Biochemist: This site on purine nucleoside phosphorylase from Alphaproteobacteria mixes acidic side chains with prolines and aromatic rings. A binder has to cover the nonpolar patches while leaving the charges with water or a suitable partner.

The target sequence is: MLLHVTPMKEPPAGYLTAKKPLPYAEHIFGTRTGTSIGAATELLGPIAHMHQVHGNRLVYAETAGQYEDCDAIFTDQPNLWLAVKTADCTPVLISSPHAVAAVHLGWRSTQSNLLQITIDTLCRDFSQQPEDLHLALGPSLSQPNFEVETKFIDYFTVPNPQRFFAQGKDDQHVQMDLKGIIRGQAIAAGMLDIHIHTLPNCTYSEKNTFHSYRRDAANSGRQLSFIKLTAA

The starting minibinder, 76 residues long, is: MPRRYRLRLLRRNPENYRRYDRLFRALDPIARAFIEAIKELKRQGLDEDSPEYRAVVEAHWKLIYFRDALMIYYLS

Predicted starting complex, target first:
Amino acid sequence: MLLHVTPMKEPPAGYLTAKKPLPYAEHIFGTRTGTSIGAATELLGPIAHMHQVHGNRLVYAETAGQYEDCDAIFTDQPNLWLAVKTADCTPVLISSPHAVAAVHLGWRSTQSNLLQITIDTLCRDFSQQPEDLHLALGPSLSQPNFEVETKFIDYFTVPNPQRFFAQGKDDQHVQMDLKGIIRGQAIAAGMLDIHIHTLPNCTYSEKNTFHSYRRDAANSGRQLSFIKLTAA
Amino acid sequence: MPRRYRLRLLRRNPENYRRYDRLFRALDPIARAFIEAIKELKRQGLDEDSPEYRAVVEAHWKLIYFRDALMIYYLS
Repeated sequence: MLLHVTPMKEPPAGYLTAKKPLPYAEHIFGTRTGTSIGAATELLGPIAHMHQVHGNRLVYAETAGQYEDCDAIFTDQPNLWLAVKTADCTPVLISSPHAVAAVHLGWRSTQSNLLQITIDTLCRDFSQQPEDLHLALGPSLSQPNFEVETKFIDYFTVPNPQRFFAQGKDDQHVQMDLKGIIRGQAIAAGMLDIHIHTLPNCTYSEKNTFHSYRRDAANSGRQLSFIKLTAA
Repeated sequence: MPRRYRLRLLRRNPENYRRYDRLFRALDPIARAFIEAIKELKRQGLDEDSPEYRAVVEAHWKLIYFRDALMIYYLS
């Protein structure tokens, strides 16, 4: 019945997990050896996935299939996997007592507050507090490889945004810690810092393990990452 | 109670869901208390280097995983 007080699960070959399990959920983050939706369905079961557009639209999924023009998806269905695909953008997986979410966060979706929208929806629609949520940030573009223009410092709703930017090659460029910004947004929304887990992997740097659009452009594939509410 | 998600409340075994829900709610004040204690320790400047902080965080996680195990037990 009670399997483990400190659960330890080994992910399928080609996948990673956060160091602490997300409560109420199963989750895995894919690598370049991850599979298509079809192959993942064979491995995992029914999957709801998205036609991602870098926006701030969140959708509810009741059944497997492709959901159009959205960058976040959530469900309270216990045997439905949610998928998010990335190459450098941050895959964010959220668990809670009553629902799970998968969120695609590039800088545009982060700027347009998709994470706040998702947290607010999970809390409002299921009578939960932000402290009840648990969040994992998966492999993505890390600060040393994330050059942007200096104007990006003003793009994000997050406390003390300067702390997420390091000196770039000249006065017109900075190195952005988008993962840090996302974590800062979750904390500002009321999540507890011990409930937020960041995988340190940089998709650009770890070229043998991950696809990266910044590195490989048109030759890049995508990682698929997955979350499911624990089966009842 | 979210209206558009009522199907979760109509799970195959509604009695087990109600028993799970009552127990989850009964434990919620304890979960809240651990969270408030963690917040207070952080306001005092403590972190994972302090044994007081680690002890409260460990107890918090044990409660969370116990509630996760209850969900599996009642709803599987």

What kind of evidence do we have?

Structural biologist: The complexes are models and the binding outcomes are predictions drawn from them, so nothing here is measured. At the start, the binder's first helix touches an aromatic patch, its second faces acidic residues, and its third lies across the target's Pro23 and His195. Each round is compared with the baseline, the best design so far.

Biochemist: Is binding lower or higher after R4I in the binder?

Structural biologist: Neither; it is predicted to be essentially the same. Arg4, in the first helix, has no lasting contact with the target, and neither does the nonpolar isoleucine. The starting design remains the baseline.

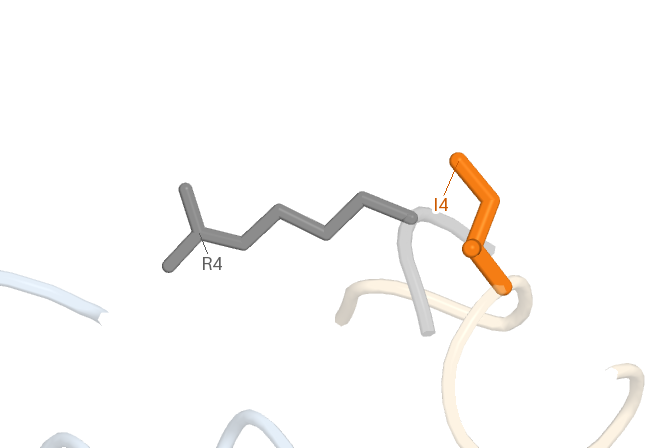
R4I, with the old binder overlaid on the new pose, the old side chain gray and the new orange; target residues, blue in close-ups, are too distant to appear. In every panel, a dashed line is a polar contact in that particular model; the text counts only contacts that most of the models share.

Biochemist: What consequence does M71L have?

Structural biologist: Predicted binding is unchanged. In the third helix, Met71 rests against the target's Tyr24 and Thr230, whereas the shorter, branched leucine meets Ala231. The binder's Tyr5 also loses touch with the target's Tyr60 and Asp125. The rearrangement brings no advantage, so methionine stays.

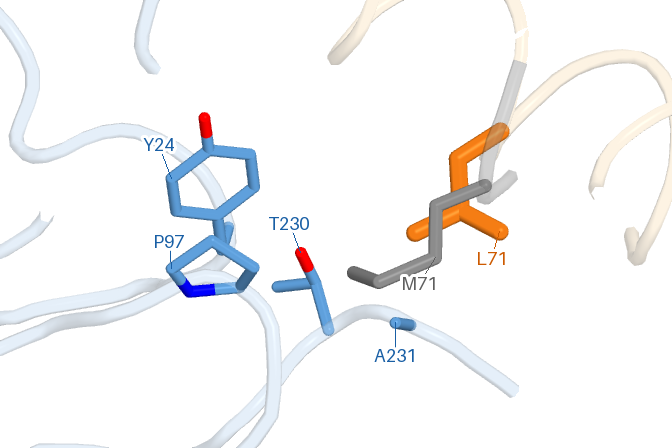
M71L beside target residues Tyr24, Pro97, Thr230 and Ala231.

Biochemist: Does the R32H variant show enhanced affinity over the baseline?

Structural biologist: No, predicted affinity is diminished. Arg32, in the second helix, lies against the target's Gln129 and forms a salt bridge with Asp132. Histidine is shorter and mostly neutral, so it may replace that pairing poorly in this design, but its modelled placement is too uncertain to tell. Arginine stays.

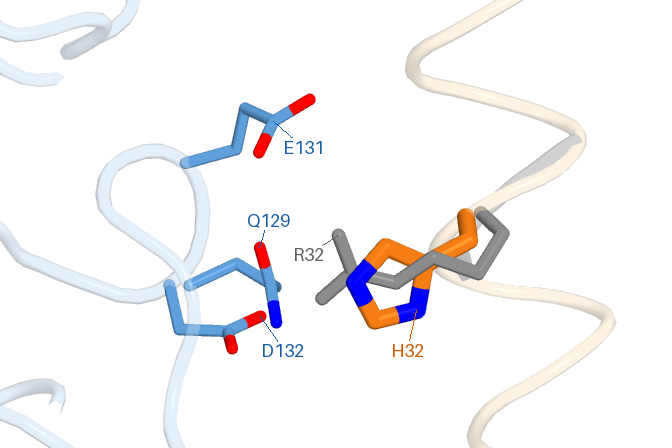
R32H with target residues Gln129, Glu131 and Asp132.

Biochemist: Should R3L go forward in affinity maturation?

Structural biologist: Yes; it is predicted to boost binding greatly, and it joins the baseline. Neither arginine nor leucine at this first-helix position holds a contact with the target. Elsewhere, the binder's Glu36 no longer sits near the like charge of the target's Glu131, while the binder's Tyr65 loses its contact with Val5 and its hydrogen bond to the Pro21 backbone. These distant changes don't readily explain so large a gain.

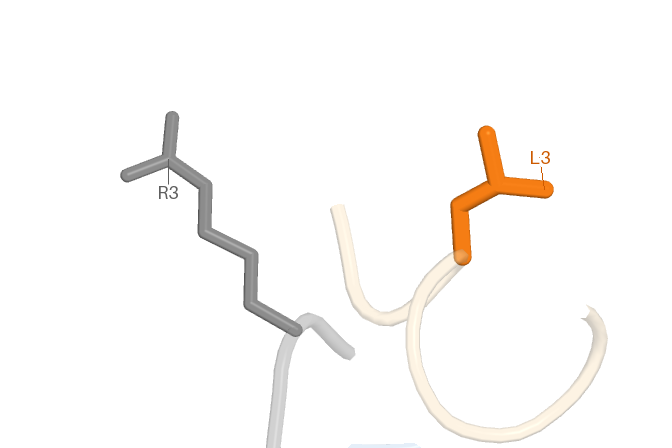
R3L, with the old binder overlaid on the new pose and no target residue near enough to draw.

Biochemist: Does R6N leave binding lower or higher?

Structural biologist: Much lower, by prediction, so it is dropped. Neither Arg6 nor the shorter, neutral asparagine engages the target consistently from the first helix. The binder shifts its pose, however, and its Lys39 gains packing against the target's Glu131. The shift may matter, but the local contacts offer no explanation.

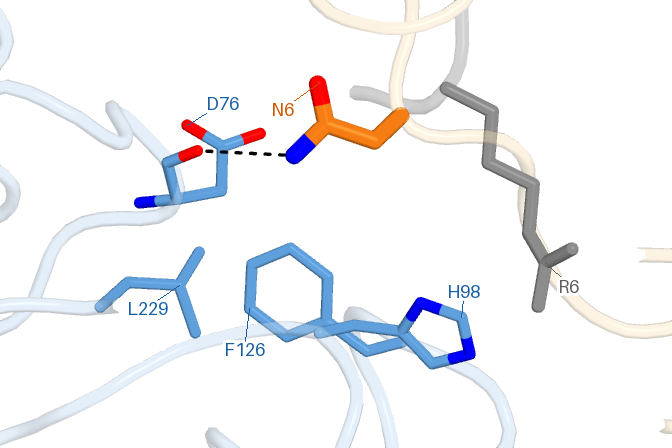
R6N with target residues Asp76, His98, Phe126 and Leu229.

Biochemist: What happens when R6N and H60Y come together?

Structural biologist: Modelled binding becomes weaker. Position 6 still has no stable partner. In the third helix, His60 hydrogen-bonds to the target's His195; tyrosine preserves that bond and lays its larger ring against Ile194 and His195. The pose shifts again: among other changes, the binder's Arg67 gains a hydrogen bond to the target's Tyr24, and its Trp61 loses contact with His195. The previous round makes R6N the likelier cause, and neither mutation is kept.

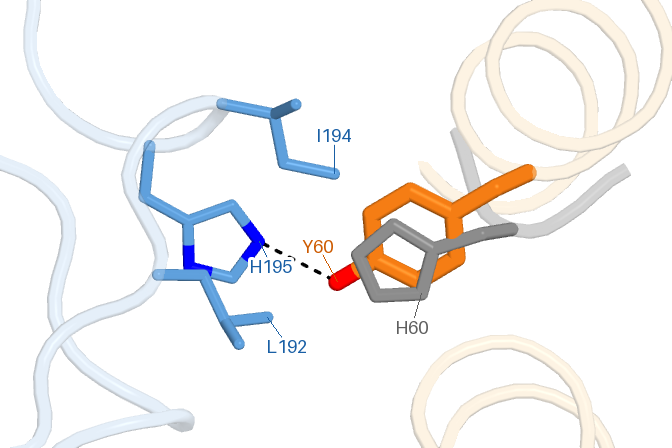
H60Y in the double mutant, with target residues Leu192, Ile194 and His195.

Biochemist: Does I72R enhance affinity over the baseline?

Structural biologist: Yes, computed affinity is enhanced. Ile72, late in the third helix, simply rests against the target's Thr230. Arginine keeps that contact and adds a hydrogen bond, which an isoleucine side chain cannot offer. The binder's Tyr65 also regains its bond to the target's Pro21 backbone, and its Lys39 settles against Glu131. The added polar contacts plausibly help, and I72R is carried forward.

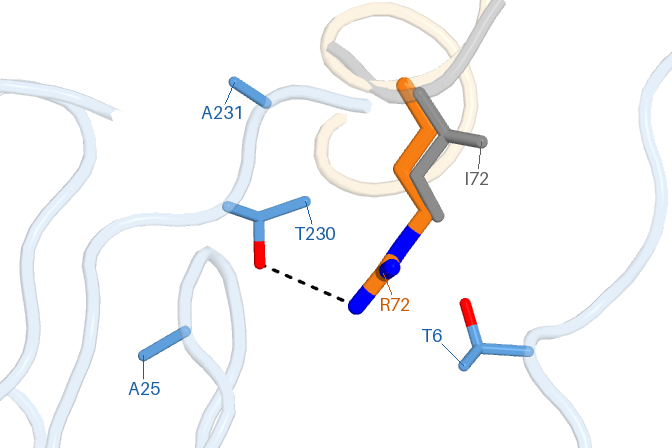
I72R with target residues Thr6, Ala25, Thr230 and Ala231.

Biochemist: Should H60Y go forward on its own?

Structural biologist: It is optional; predicted binding seems unaffected. Tyrosine again keeps the bond to the target's His195 and adds packing there and on Ile194. Meanwhile, the binder's Asp28 and Glu36 come near the target's Asp132 and Glu131, where repulsion might offset any benefit. His60 stays.

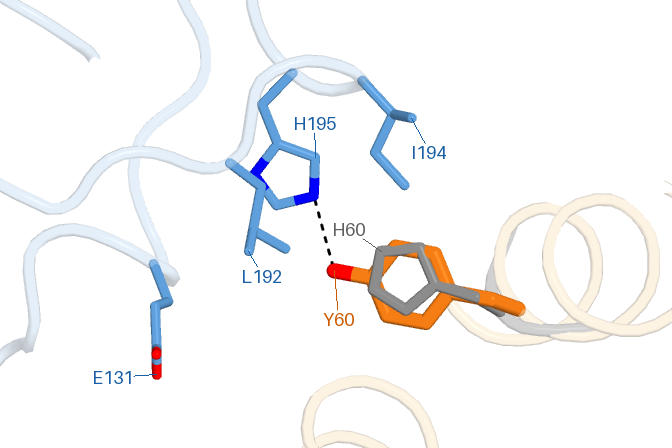
H60Y with target residues Glu131, Leu192, Ile194 and His195.

Biochemist: Is binding lower or higher with L9I?

Structural biologist: Essentially the same in the prediction. Neither isomer makes a persistent target contact from this spot in the first helix. The binder's Pro2 picks up the target's Phe126, while its Arg72 loses the bond to Thr230 and its Lys39 the packing against Glu131. Leucine is retained.

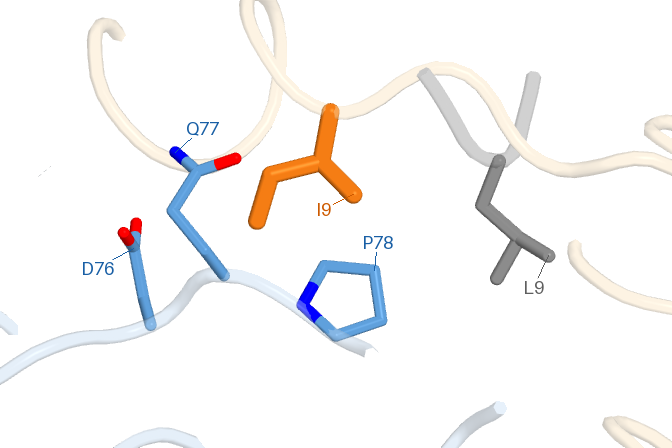
L9I, with the old binder overlaid on the new pose, near target residues Asp76, Gln77 and Pro78.

Biochemist: What does D68S do to binding?

Structural biologist: It is expected to leave binding unchanged. Asp68, in the third helix, touches the target's Tyr24 and hydrogen-bonds to its backbone and to Thr6. The small, neutral serine keeps the Tyr24 interactions, gives up Thr6 and fits against Pro23. A hydroxyl apparently suffices here, but the baseline stays as it is.

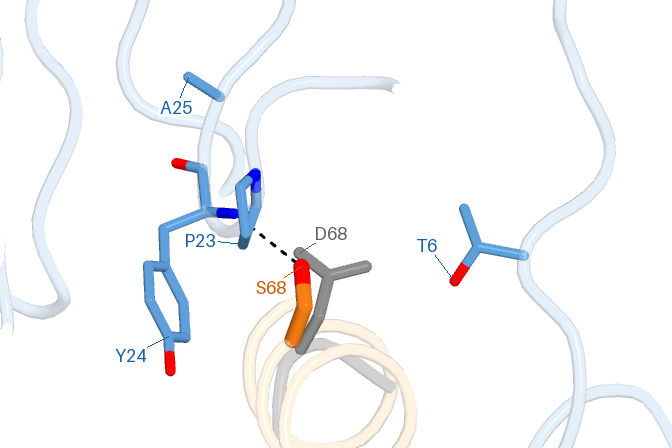
D68S with target residues Thr6, Pro23, Tyr24 and Ala25.

Biochemist: Does the R6K variant have enhanced affinity?

Structural biologist: No, its predicted affinity is comparable. In this baseline Arg6 just grazes the target's Phe126. Lysine keeps the positive charge but loses that marginal contact, which seems to count for little. The mutation is left out.

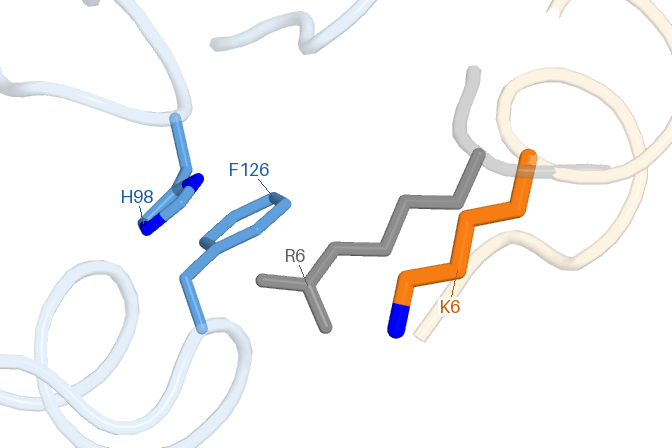
R6K with target residues His98 and Phe126.

Biochemist: Should R32H go into the present baseline?

Structural biologist: It is optional; this time computed binding seems unaffected. Histidine hydrogen-bonds to the target's Asp132, replacing arginine's salt bridge and its contact with Gln129. Since the same mutation sets the starting design back, its cost appears to depend on the surrounding sequence. Arg32 remains.

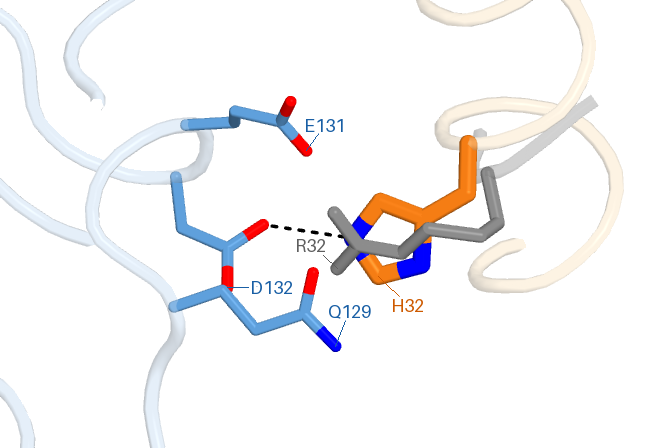
R32H near target residues Gln129, Glu131 and Asp132.

Biochemist: Is binding lower or higher after R6N plus R67M?

Structural biologist: Neither, according to the models. Asn6 loses arginine's faint touch on the target's Phe126, and position 67, in the third helix, only brushes Tyr24 with either side chain. The earlier penalty with R6N is absent, but both R67M and the baseline's I72R are new since then, so neither can be singled out. The pair is not adopted.

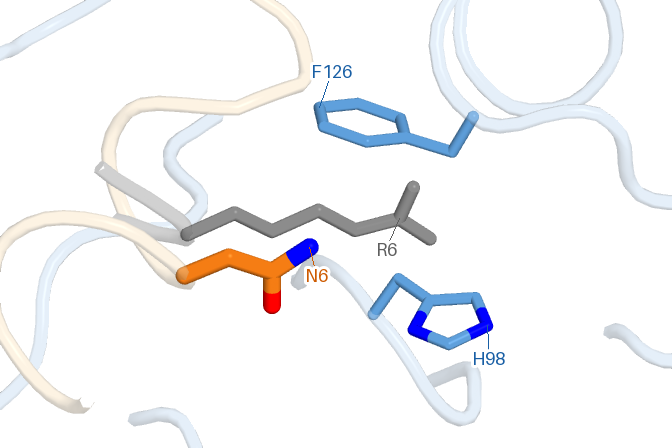
R6N in the double mutant, with target residues His98 and Phe126.

Biochemist: What consequence do E36R and D68S have together?

Structural biologist: Predicted binding becomes stronger, and both enter the baseline. Ser68 again trades the target's Thr6 for Pro23 while holding Tyr24, and the binder's Arg72 loses its hydrogen bond to Thr230. Position 36, in the second helix, has no settled contact before or after. Because D68S alone makes no difference on the same baseline, E36R seems to contribute, either itself or jointly with serine. Reversing a negative charge near the target's Glu131 may improve longer-range attraction, though no direct contact shows it.

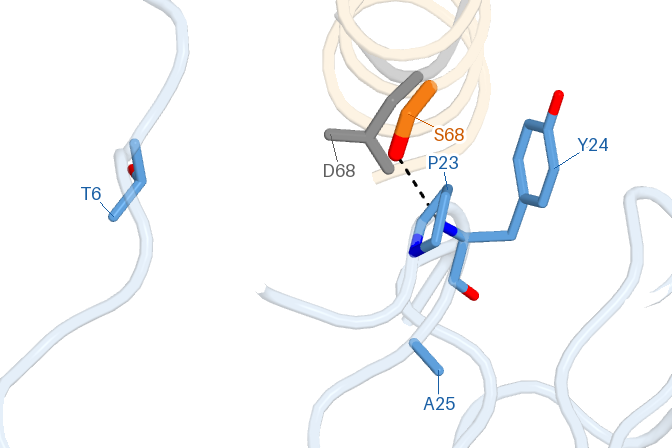
D68S in the double mutant, with target residues Thr6, Pro23, Tyr24 and Ala25.

Biochemist: Does Y5F show enhanced affinity over that baseline?

Structural biologist: No, modelled affinity is comparable. From the first helix, Tyr5 contacts the target's Tyr60, Asp76, Asp125 and Phe126. Phenylalanine, lacking the hydroxyl, keeps only Asp76, while the binder's Pro2 reaches Phe126 and perhaps compensates. Tyrosine stays.

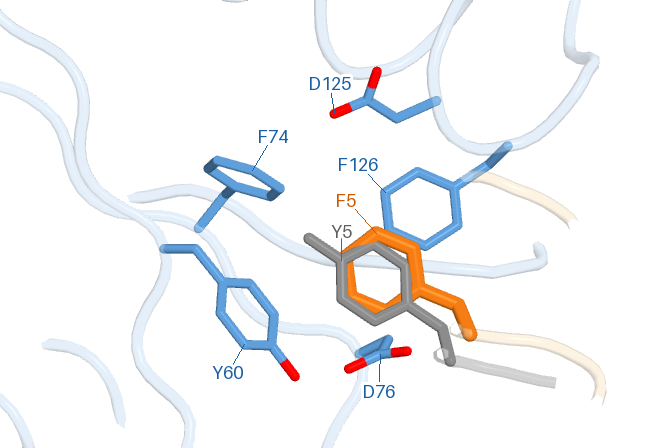
Y5F with target residues Tyr60, Phe74, Asp76, Asp125 and Phe126.

Biochemist: Should H60Y be added in this background?

Structural biologist: Again optional; binding is predicted to be about the same. Tyrosine retains histidine's bond to the target's His195 and leans on that residue and Ile194. The binder's Arg32 gains a salt bridge to Glu131, but its Lys39 loses packing there and its Asp28 approaches the like-charged Asp132. More contact need not mean a better design, and His60 stays.

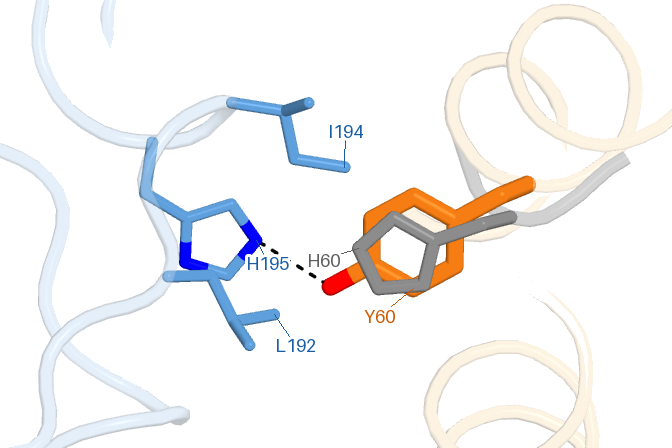
H60Y beside target residues Leu192, Ile194 and His195.

Biochemist: Which design comes out best overall?

Structural biologist: The one carrying R3L, E36R, D68S and I72R. It is predicted to bind far better than the start, and its interface is modelled with confidence.

Its sequence is: MPLRYRLRLLRRNPENYRRYDRLFRALDPIARAFIRAIKELKRQGLDEDSPEYRAVVEAHWKLIYFRSALMRYYLS

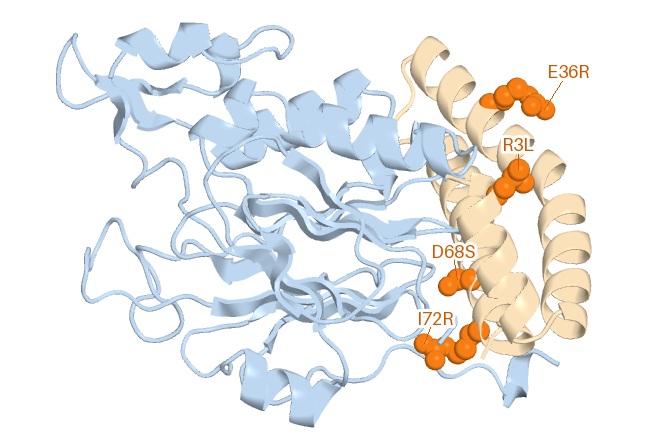
The final complex, with the target pale blue, the binder pale orange and side chains that differ from the start as orange spheres.

Biochemist: So what does this target want from a binder?

Structural biologist: The predictions favor a third helix that offers broad nonpolar surfaces with hydrogen bonds alongside. Its Trp61 spans the target's Lys20, Pro23, His134, His195 and His197, with Val57, Ile64 and Met71 extending the packing. The binder's Tyr65 and Ser68 bond to the target backbone at Pro21 and Tyr24, and its His60 to His195. Beside the target's Thr230, arginine is preferred to isoleucine at position 72.

On the second helix they favor positive charge. Arg32, Lys39 and Lys42 pair with the target's Asp132, Glu131 and Asp193, and Arg36 is favored in company with Ser68. The binder's Phe24 and Ile35 cover the target's Pro97 and Leu192. On the first helix, Tyr5 meets the aromatic patch, where phenylalanine is tolerated, and Arg8 pairs with the target's Glu62. Many of these positions are never varied, so their roles rest on modelled contacts alone.

The predictions also favor leucine at position 3, for reasons the contacts leave open. They suggest avoiding acidic residues opposite the acidic patch, and caution with Asn6 and His32, which appear costly in some backgrounds and harmless in others. Extra bulk at position 60 brings no predicted gain.